The target is a DUF6699 domain-containing protein from the fungal family Omphalotaceae. Its binding site spans a helix, neighbouring loops and several strands, and the binder is an 86-residue miniprotein. Nothing here is measured in a laboratory: structures and binding effects alike are computed.

Target sequence: MQLYHPFLPWDIHIQASSTSGITIADILSQLYYQLQSSIVKTDYNNDVLSSDDKERLDSGYHRRNSDSGGQAGTVRKVDFLGLDFFFQGLARTREGWLIKTIRIPRPLIAS

Starting binder: MELKIEVDLDGEPVKIELMKAASLINFGDSGKAFELILARANEKLRKKTGGALDLNRLIFKPDSPSPFRAEVSEEAKEAIRKRLEQ

Modelled complex:
Amino acid sequence: MQLYHPFLPWDIHIQASSTSGITIADILSQLYYQLQSSIVKTDYNNDVLSSDDKERLDSGYHRRNSDSGGQAGTVRKVDFLGLDFFFQGLARTREGWLIKTIRIPRPLIAS
Amino acid sequence: MELKIEVDLDGEPVKIELMKAASLINFGDSGKAFELILARANEKLRKKTGGALDLNRLIFKPDSPSPFRAEVSEEAKEAIRKRLEQ
């Protein structure tokens, strides 16, 4: 089963945990935990990223690092989503299954 | 923006709400909230089906018009039927 998101430069592949087929647990767990994994040099070609892609990645990493008090560590695959990291579901398309995400606006510093 | 699945029970589609919209899966979190969301979904499934189902027993159907339509094993169907016959 192939999942994709426009902001991710790679596809996410779901594998069956048993011979019975792919379960709903397989989809949810494998999607989430793949996005938590650290990025490595072979996962993407940095020269292919647009300036918008790079800004989005920086925003995603900075947010996660700020939320953890500076403990974000390495770049994770989820950082490519920038601030659009709340899961809304899957949509069937000709390319496979589109991962739908949204952002939730942050309050300004006045809070 | 509820996460729902549709289960085929002997030709009758049954919709099960896994998550309410206010409980969105946050991919930007450390994983503790994610595990709690899955545990709640499993508990809801077990409660609704008398212990017969959880997320590991729902087989994804890629040919479905719904994003999360699943089949259940014949063993699980039998357990659900027995629960309903009380």

Each mutant is compared with the parent, the best design up to that point. Mutated residues always belong to the binder, and the partners they touch belong to the target.

## Positions 59 and 60

What does I59F/F60Y do, given that Ile59 touches target Ser20 and Phe60 lies against Met1, Ile22, Ile24, Ile27 and Trp97? Predicted binding is improved, and this mutant becomes the parent. Phe59 extends to Gly21 and Thr23, while Tyr60 leaves Ile24 and hydrogen-bonds to Trp97. Wider coverage of the target loop may help, but the two mutations cannot be separated.

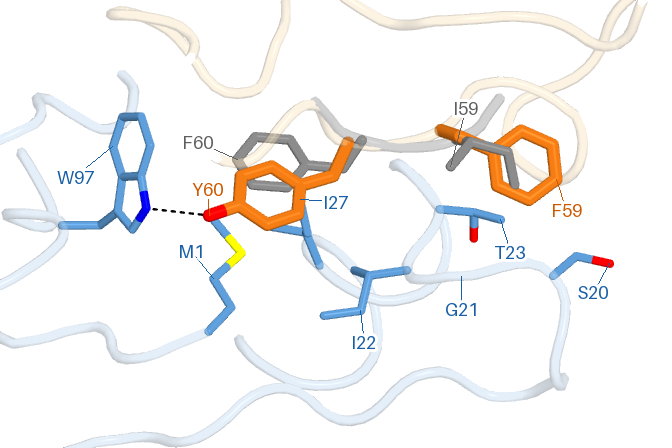
I59F/F60Y near target Ser20, Ile22, Thr23 and Trp97, with old side chains gray, new ones orange and target residues blue. Throughout, dashed lines are the polar contacts of just the one model drawn; the discussion ignores those that don't recur across predictions.

## Positions 66 and 68

How does S66E/F68M fare, where Ser66 grazes target Trp97 and Phe68 rests on Ile24, Leu28 and Phe87? The modelled interaction gets much weaker. Neither new residue holds a steady contact, and the binder shifts, losing backbone hydrogen bonds to target Arg92. Flexible methionine may fill this hydrophobic patch less well than a ring.

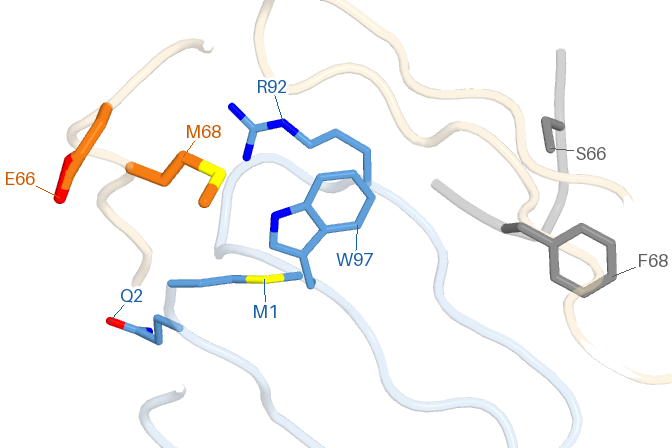
S66E/F68M near target Arg92 and Trp97, with the old binder laid onto the new pose.

## Positions 34 and 55

Phe34 covers target Leu28, Ser29, Tyr32 and Tyr33, and Leu55 meets Ile24 and Ala25. What follows from F34H/L55A? The mutant is far inferior by the score. His34 retains only Tyr32, while Ala55 keeps both partners. Both replacements offer less nonpolar surface, a plausible cost.

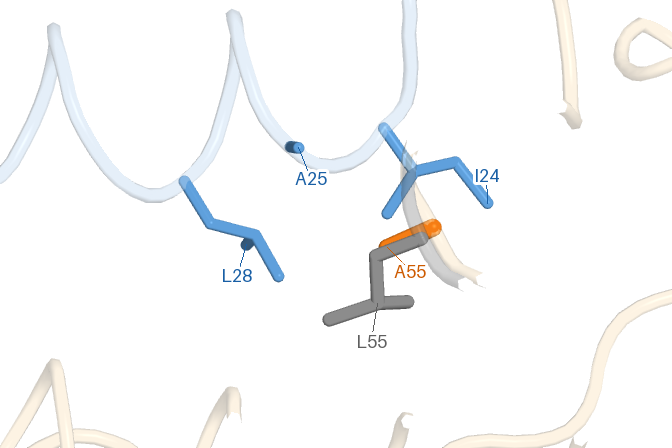
L55A beside target Ile24, Ala25 and Leu28.

## Positions 34 and 70

What about F34I/A70E, which alters that same ring on the target helix along with Ala70, a neighbour of target Ile24? The pair is predicted to be very harmful. Ile34 misses Leu28, Glu70 finds no stable partner, and the pose moves. Shorter reach at 34 or a charge near hydrophobic surface could be responsible.

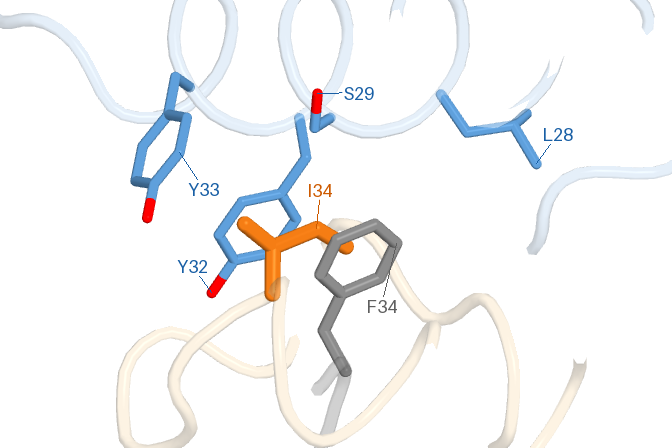
F34I with target Leu28, Ser29, Tyr32 and Tyr33.

## Positions 56 and 68

Asn56 only brushes target Thr23 and Ala25, while Phe68 contacts Ile24, Leu28 and Phe87. Where does N56F/F68Y lead? Predicted binding is reduced. Phe56 settles on Ala25, but Tyr68 trades its hydrophobic partners for Leu90, hydrogen-bonding to its backbone. The hydroxyl may draw the ring away from a better seat.

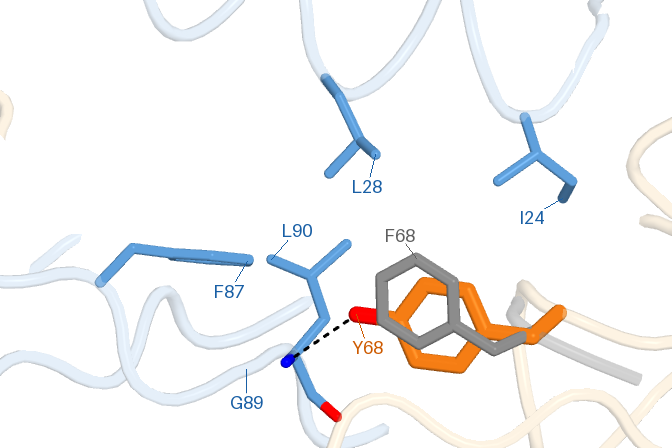
F68Y among target Ile24, Leu28, Phe87 and Leu90.

## Positions 5 and 24

What is the effect of I5L/L24F, with Ile5 against target Ile24 and binder Leu24 against target Phe86? It proves far inferior by the score. Leu5 nearly loses Ile24, Phe24 stays on Phe86, and hydrogen bonds to target Trp97 and Arg92 disappear. Changing a strand residue might disturb the binder's core, though either mutation could be the cause.

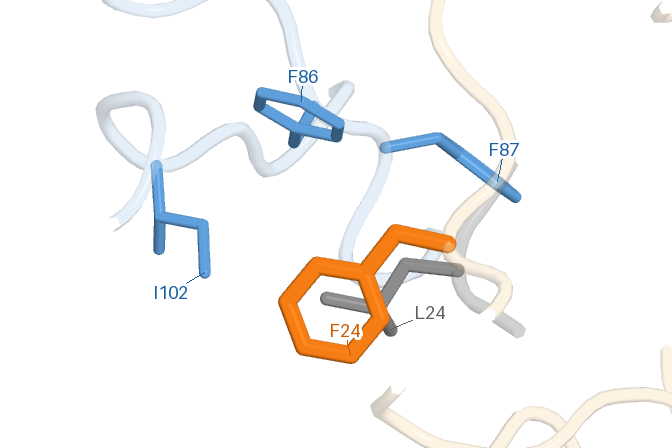
L24F near target Phe86, Phe87 and Ile102.

## Position 24

What does L24M alone do to the leucine's contact with target Phe86? Predicted binding is essentially unchanged, so the parent stays. Met24 keeps Phe86 and adds Ile102, showing that an extra contact need not bring a gain.

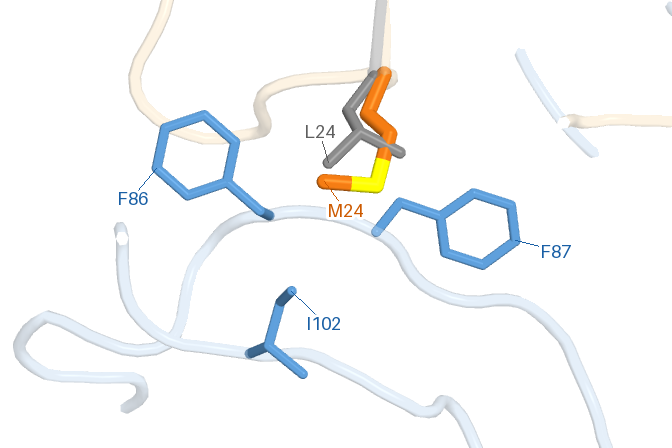
L24M near target Phe86, Phe87 and Ile102.

## Positions 56 and 58

Asn56 skims target Thr23 and Ala25, and Leu58 meets Ile24 through both packing and a backbone hydrogen bond. How does N56D/L58A compare? The modelled interaction gets stronger, and both mutations are carried forward. Asp56 remains peripheral, and Ala58 keeps the hydrogen bond with less packing. The contacts do not explain the gain.

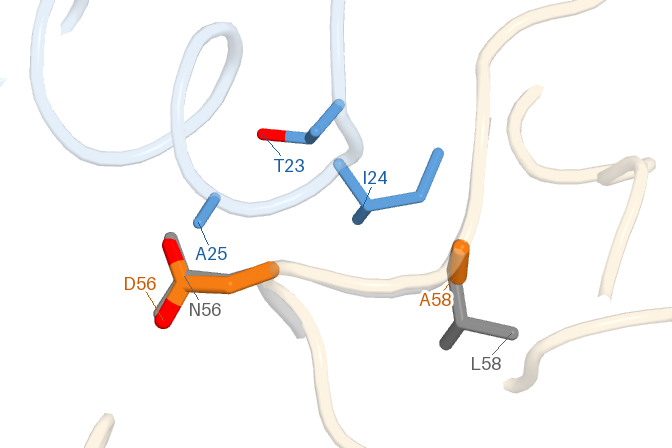
N56D/L58A beside target Thr23, Ile24 and Ala25.

## Position 64

Ser64 takes part in a backbone hydrogen bond with target Arg92, so what happens with S64I? The mutation is predicted to be harmful. The bond is gone, and Ile64 makes only glancing contact with Trp97. A bulky, branched residue may bend this loop unfavorably.

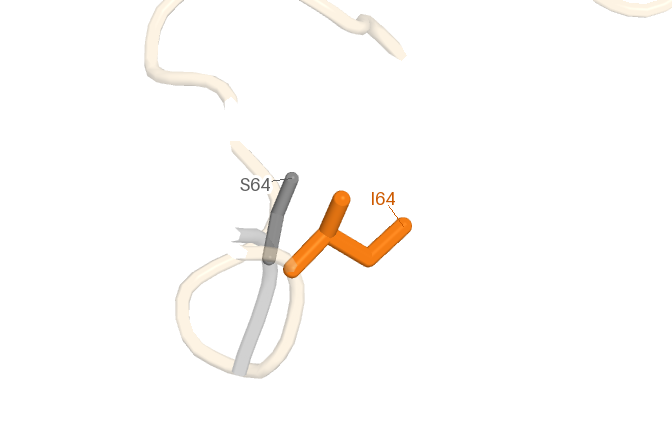
S64I, with no target residue close enough to draw.

## Positions 27 and 70

Phe27 nestles among target Leu31, Tyr32, Leu35, Phe85, Phe87 and Thr101, and Ala70 touches Ile24. What comes of F27Y/A70G? Predicted binding is sharply reduced. The binder moves, Tyr27 has no lasting contact, and Gly70 just grazes Glu95. The largely nonpolar pocket probably accommodates a hydroxyl poorly, although glycine may also loosen its loop.

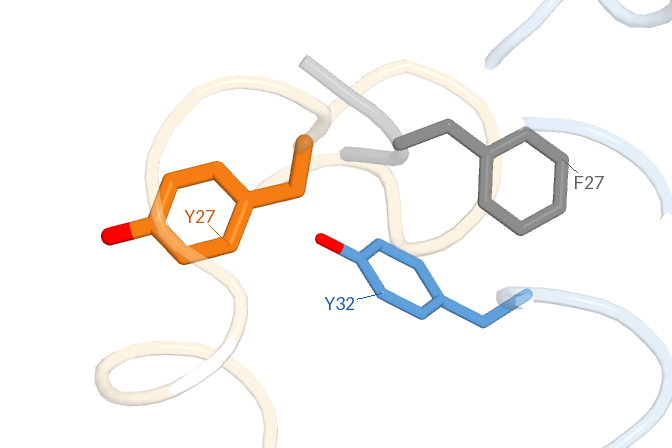
F27Y near target Tyr32, with the old binder laid onto the new pose.

## Position 55

Leu55 lies on target Ile24 and Ala25, pairing with the backbone of Ala25. What does L55S change? The modelled interaction becomes far weaker. Ser55 retains both partners, but binder Leu38 loses target Leu28. Since this mutation stands alone, it suggests that leucine's hydrophobic bulk supports the surrounding packing.

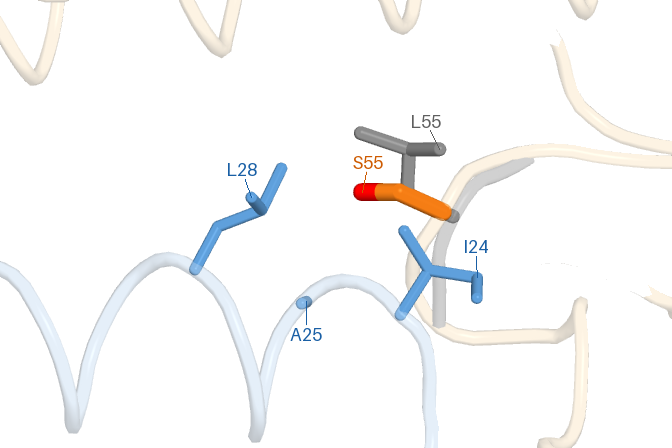
L55S beside target Ile24, Ala25 and Leu28.

## Positions 24 and 28

How does L24M/G28A perform, where Leu24 touches target Phe86 and Gly28 has a backbone hydrogen bond to Arg63? It is superior by the score and becomes the parent. Met24 only skims Phe86, Phe87 and Gln88, while Ala28 gives up the bond and rests on Phe85. L24M was neutral in an earlier parent, so alanine's methyl group is the likelier source of the gain.

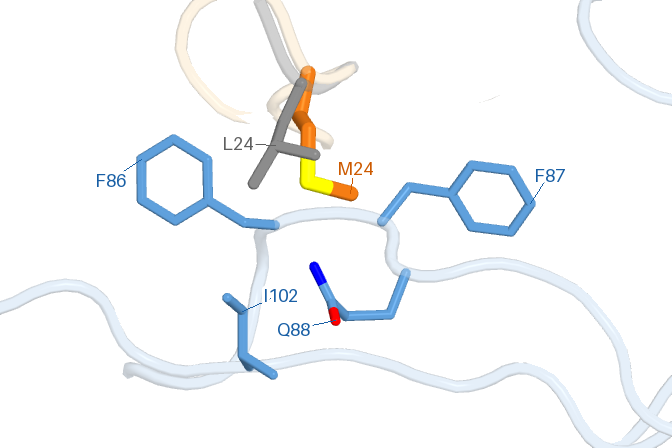
L24M near target Phe86, Phe87, Gln88 and Ile102.

## Positions 5 and 58

In this parent, Ile5 grazes target Ile24, while Ala58 both packs and hydrogen-bonds there. What does I5F/A58S bring? The combination is predicted to be strongly harmful. Phe5 now presses on Ile24 and Ser58 keeps alanine's contacts, so lost contacts are not the explanation. Crowding at 5 or polarity at 58 might be.

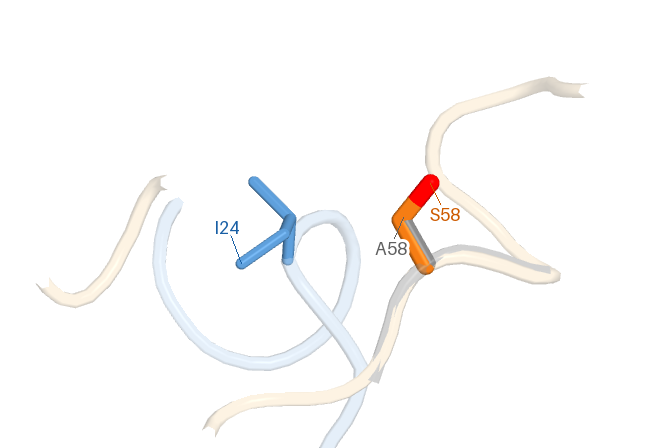
A58S beside target Ile24.

## Positions 25 and 27

Ile25 touches target Leu28 and Phe87, pairing with the latter's backbone, and Phe27 fills the pocket by Leu31 and Leu35. What results from I25R/F27Y? Predicted binding is greatly reduced. In a shifted pose, Arg25 forms a salt bridge with Asp67 but approaches the positively charged Arg63, and Tyr27 again lacks a stable contact. The bridge apparently cannot replace the hydrophobic fit.

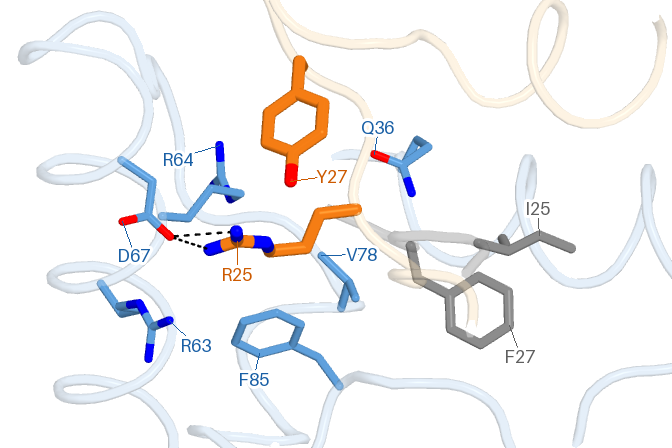
I25R/F27Y near target Arg63, Arg64, Asp67 and Phe85, with the old binder laid onto the new pose.

## Positions 38 and 68

Leu38 and Phe68 both contact target Leu28, and Phe68 also reaches Ile24 and Phe87. How does L38K/F68P turn out? By the score it is much inferior. Lys38 hydrogen-bonds to Ser29, Pro68 has no consistent partner, and the pose slips. Uncovering the hydrophobic patch from two sides is a likely reason.

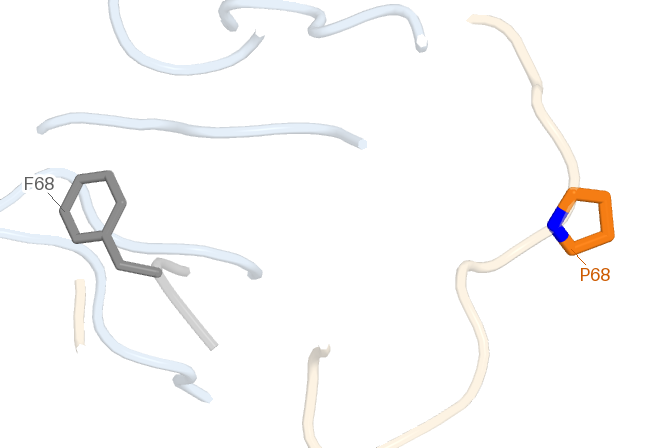
L38K's partner mutation F68P, with the old binder laid onto the new pose and no target residue close enough to draw.

## Positions 27 and 68

What happens in F27W/F68S, which replaces both the ring in the target's Leu31/Leu35 pocket and the ring on its Ile24/Leu28 patch? The modelled interaction weakens greatly. The binder cannot be placed reliably, so new contacts are unknown. Tryptophan may be too large for the pocket, and serine too small and polar for the patch.

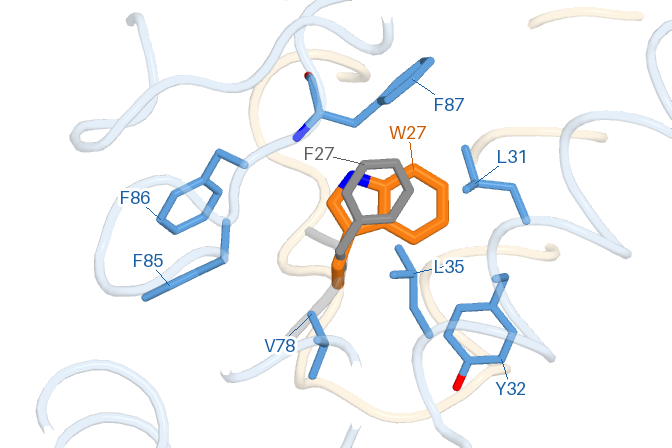
F27W with target Leu31, Tyr32, Leu35, Phe85 and Phe87.

## Positions 26 and 34

Asn26 lies against target Phe85 and Phe86, and Phe34 spans Leu28, Ser29, Tyr32 and Tyr33. What does N26E/F34Y yield? Predicted binding is reduced by a wide margin. Glu26 keeps its partners but nears the negatively charged Asp67, while Tyr34 exchanges packing on Leu28 for hydrogen bonds to the helix backbone. Repulsion and lost hydrophobic contact could both contribute.

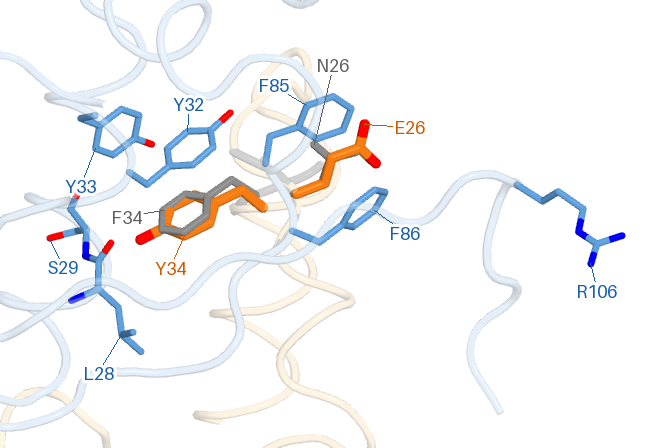
N26E/F34Y near target Leu28, Ser29, Phe85 and Phe86.

## Positions 56 and 60

Asp56 lightly touches target Thr23 and Ala25, while Tyr60 meets Met1, Ile22, Ile27 and Trp97. How does D56E/Y60K fare? It is predicted to be highly harmful. Glu56 stays marginal, Lys60 holds no steady contact, and the binder shifts. A charge probably suits this nonpolar recess badly.

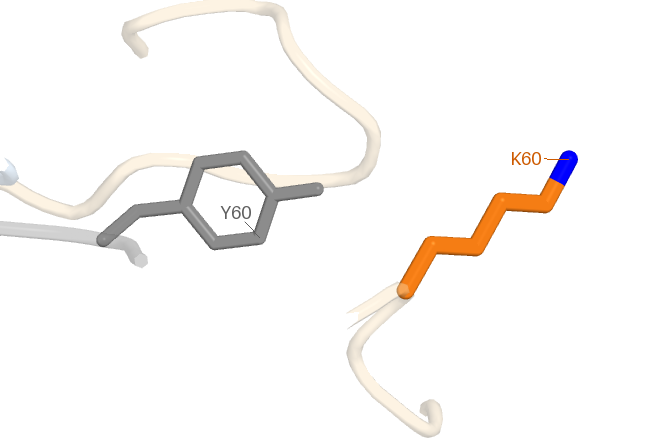
Y60K, with the old binder laid onto the new pose and no target residue close enough to draw.

## Position 60

Tyr60 occupies that recess and hydrogen-bonds to target Trp97, so what does Y60L do? Predicted binding is improved, and the mutation is kept. Leu60 retains Met1, Ile22, Trp97 and the backbone bond to Ile22, while losing Ile27 and the bond to Trp97. A compact hydrophobic side chain seems to fit better here.

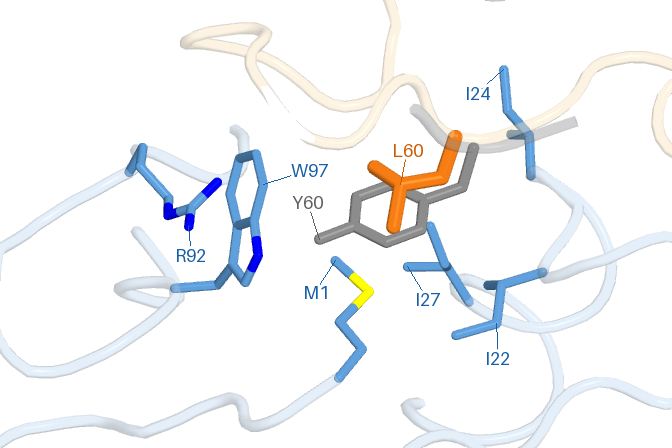
Y60L among target Met1, Ile22, Ile27 and Trp97.

## What the predictions favor

The best design carries L24M/G28A/N56D/L58A/I59F/F60L relative to the start. It is far superior by the score, and its interface is modelled with confidence.

Final binder: MELKIEVDLDGEPVKIELMKAASMINFADSGKAFELILARANEKLRKKTGGALDLDRAFLKPDSPSPFRAEVSEEAKEAIRKRLEQ

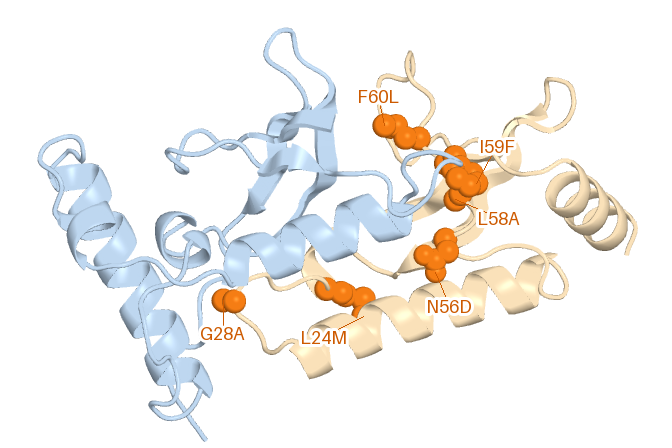
The final complex, with the target pale blue, the binder pale orange and side chains that differ from the start as orange spheres.

The predictions favor hydrophobic side chains held in place by backbone pairing with target Ile22, Ile24, Ala25, Phe85 and Phe87. On the binder, that means Phe27 in the pocket by target Leu31 and Leu35, Phe34 along the helix, and Phe68 by Ile24 and Phe87, supported by Ile5, Ile25 and Leu38. The evidence for these comes from paired mutations, so individual roles remain inferred. Single mutations more directly support leucine at 55 and 60 and serine at 64. Small alanines at 28 and 58, Asp56 and Phe59 accompany predicted gains, and position 24 accepts leucine or methionine.

The predictions argue against adding hydroxyls to the three anchoring rings, shrinking Leu55, putting charges on hydrophobic patches, or placing an acid near target Asp67. In these models, a new hydrogen bond or salt bridge does not make up for losing a close nonpolar fit.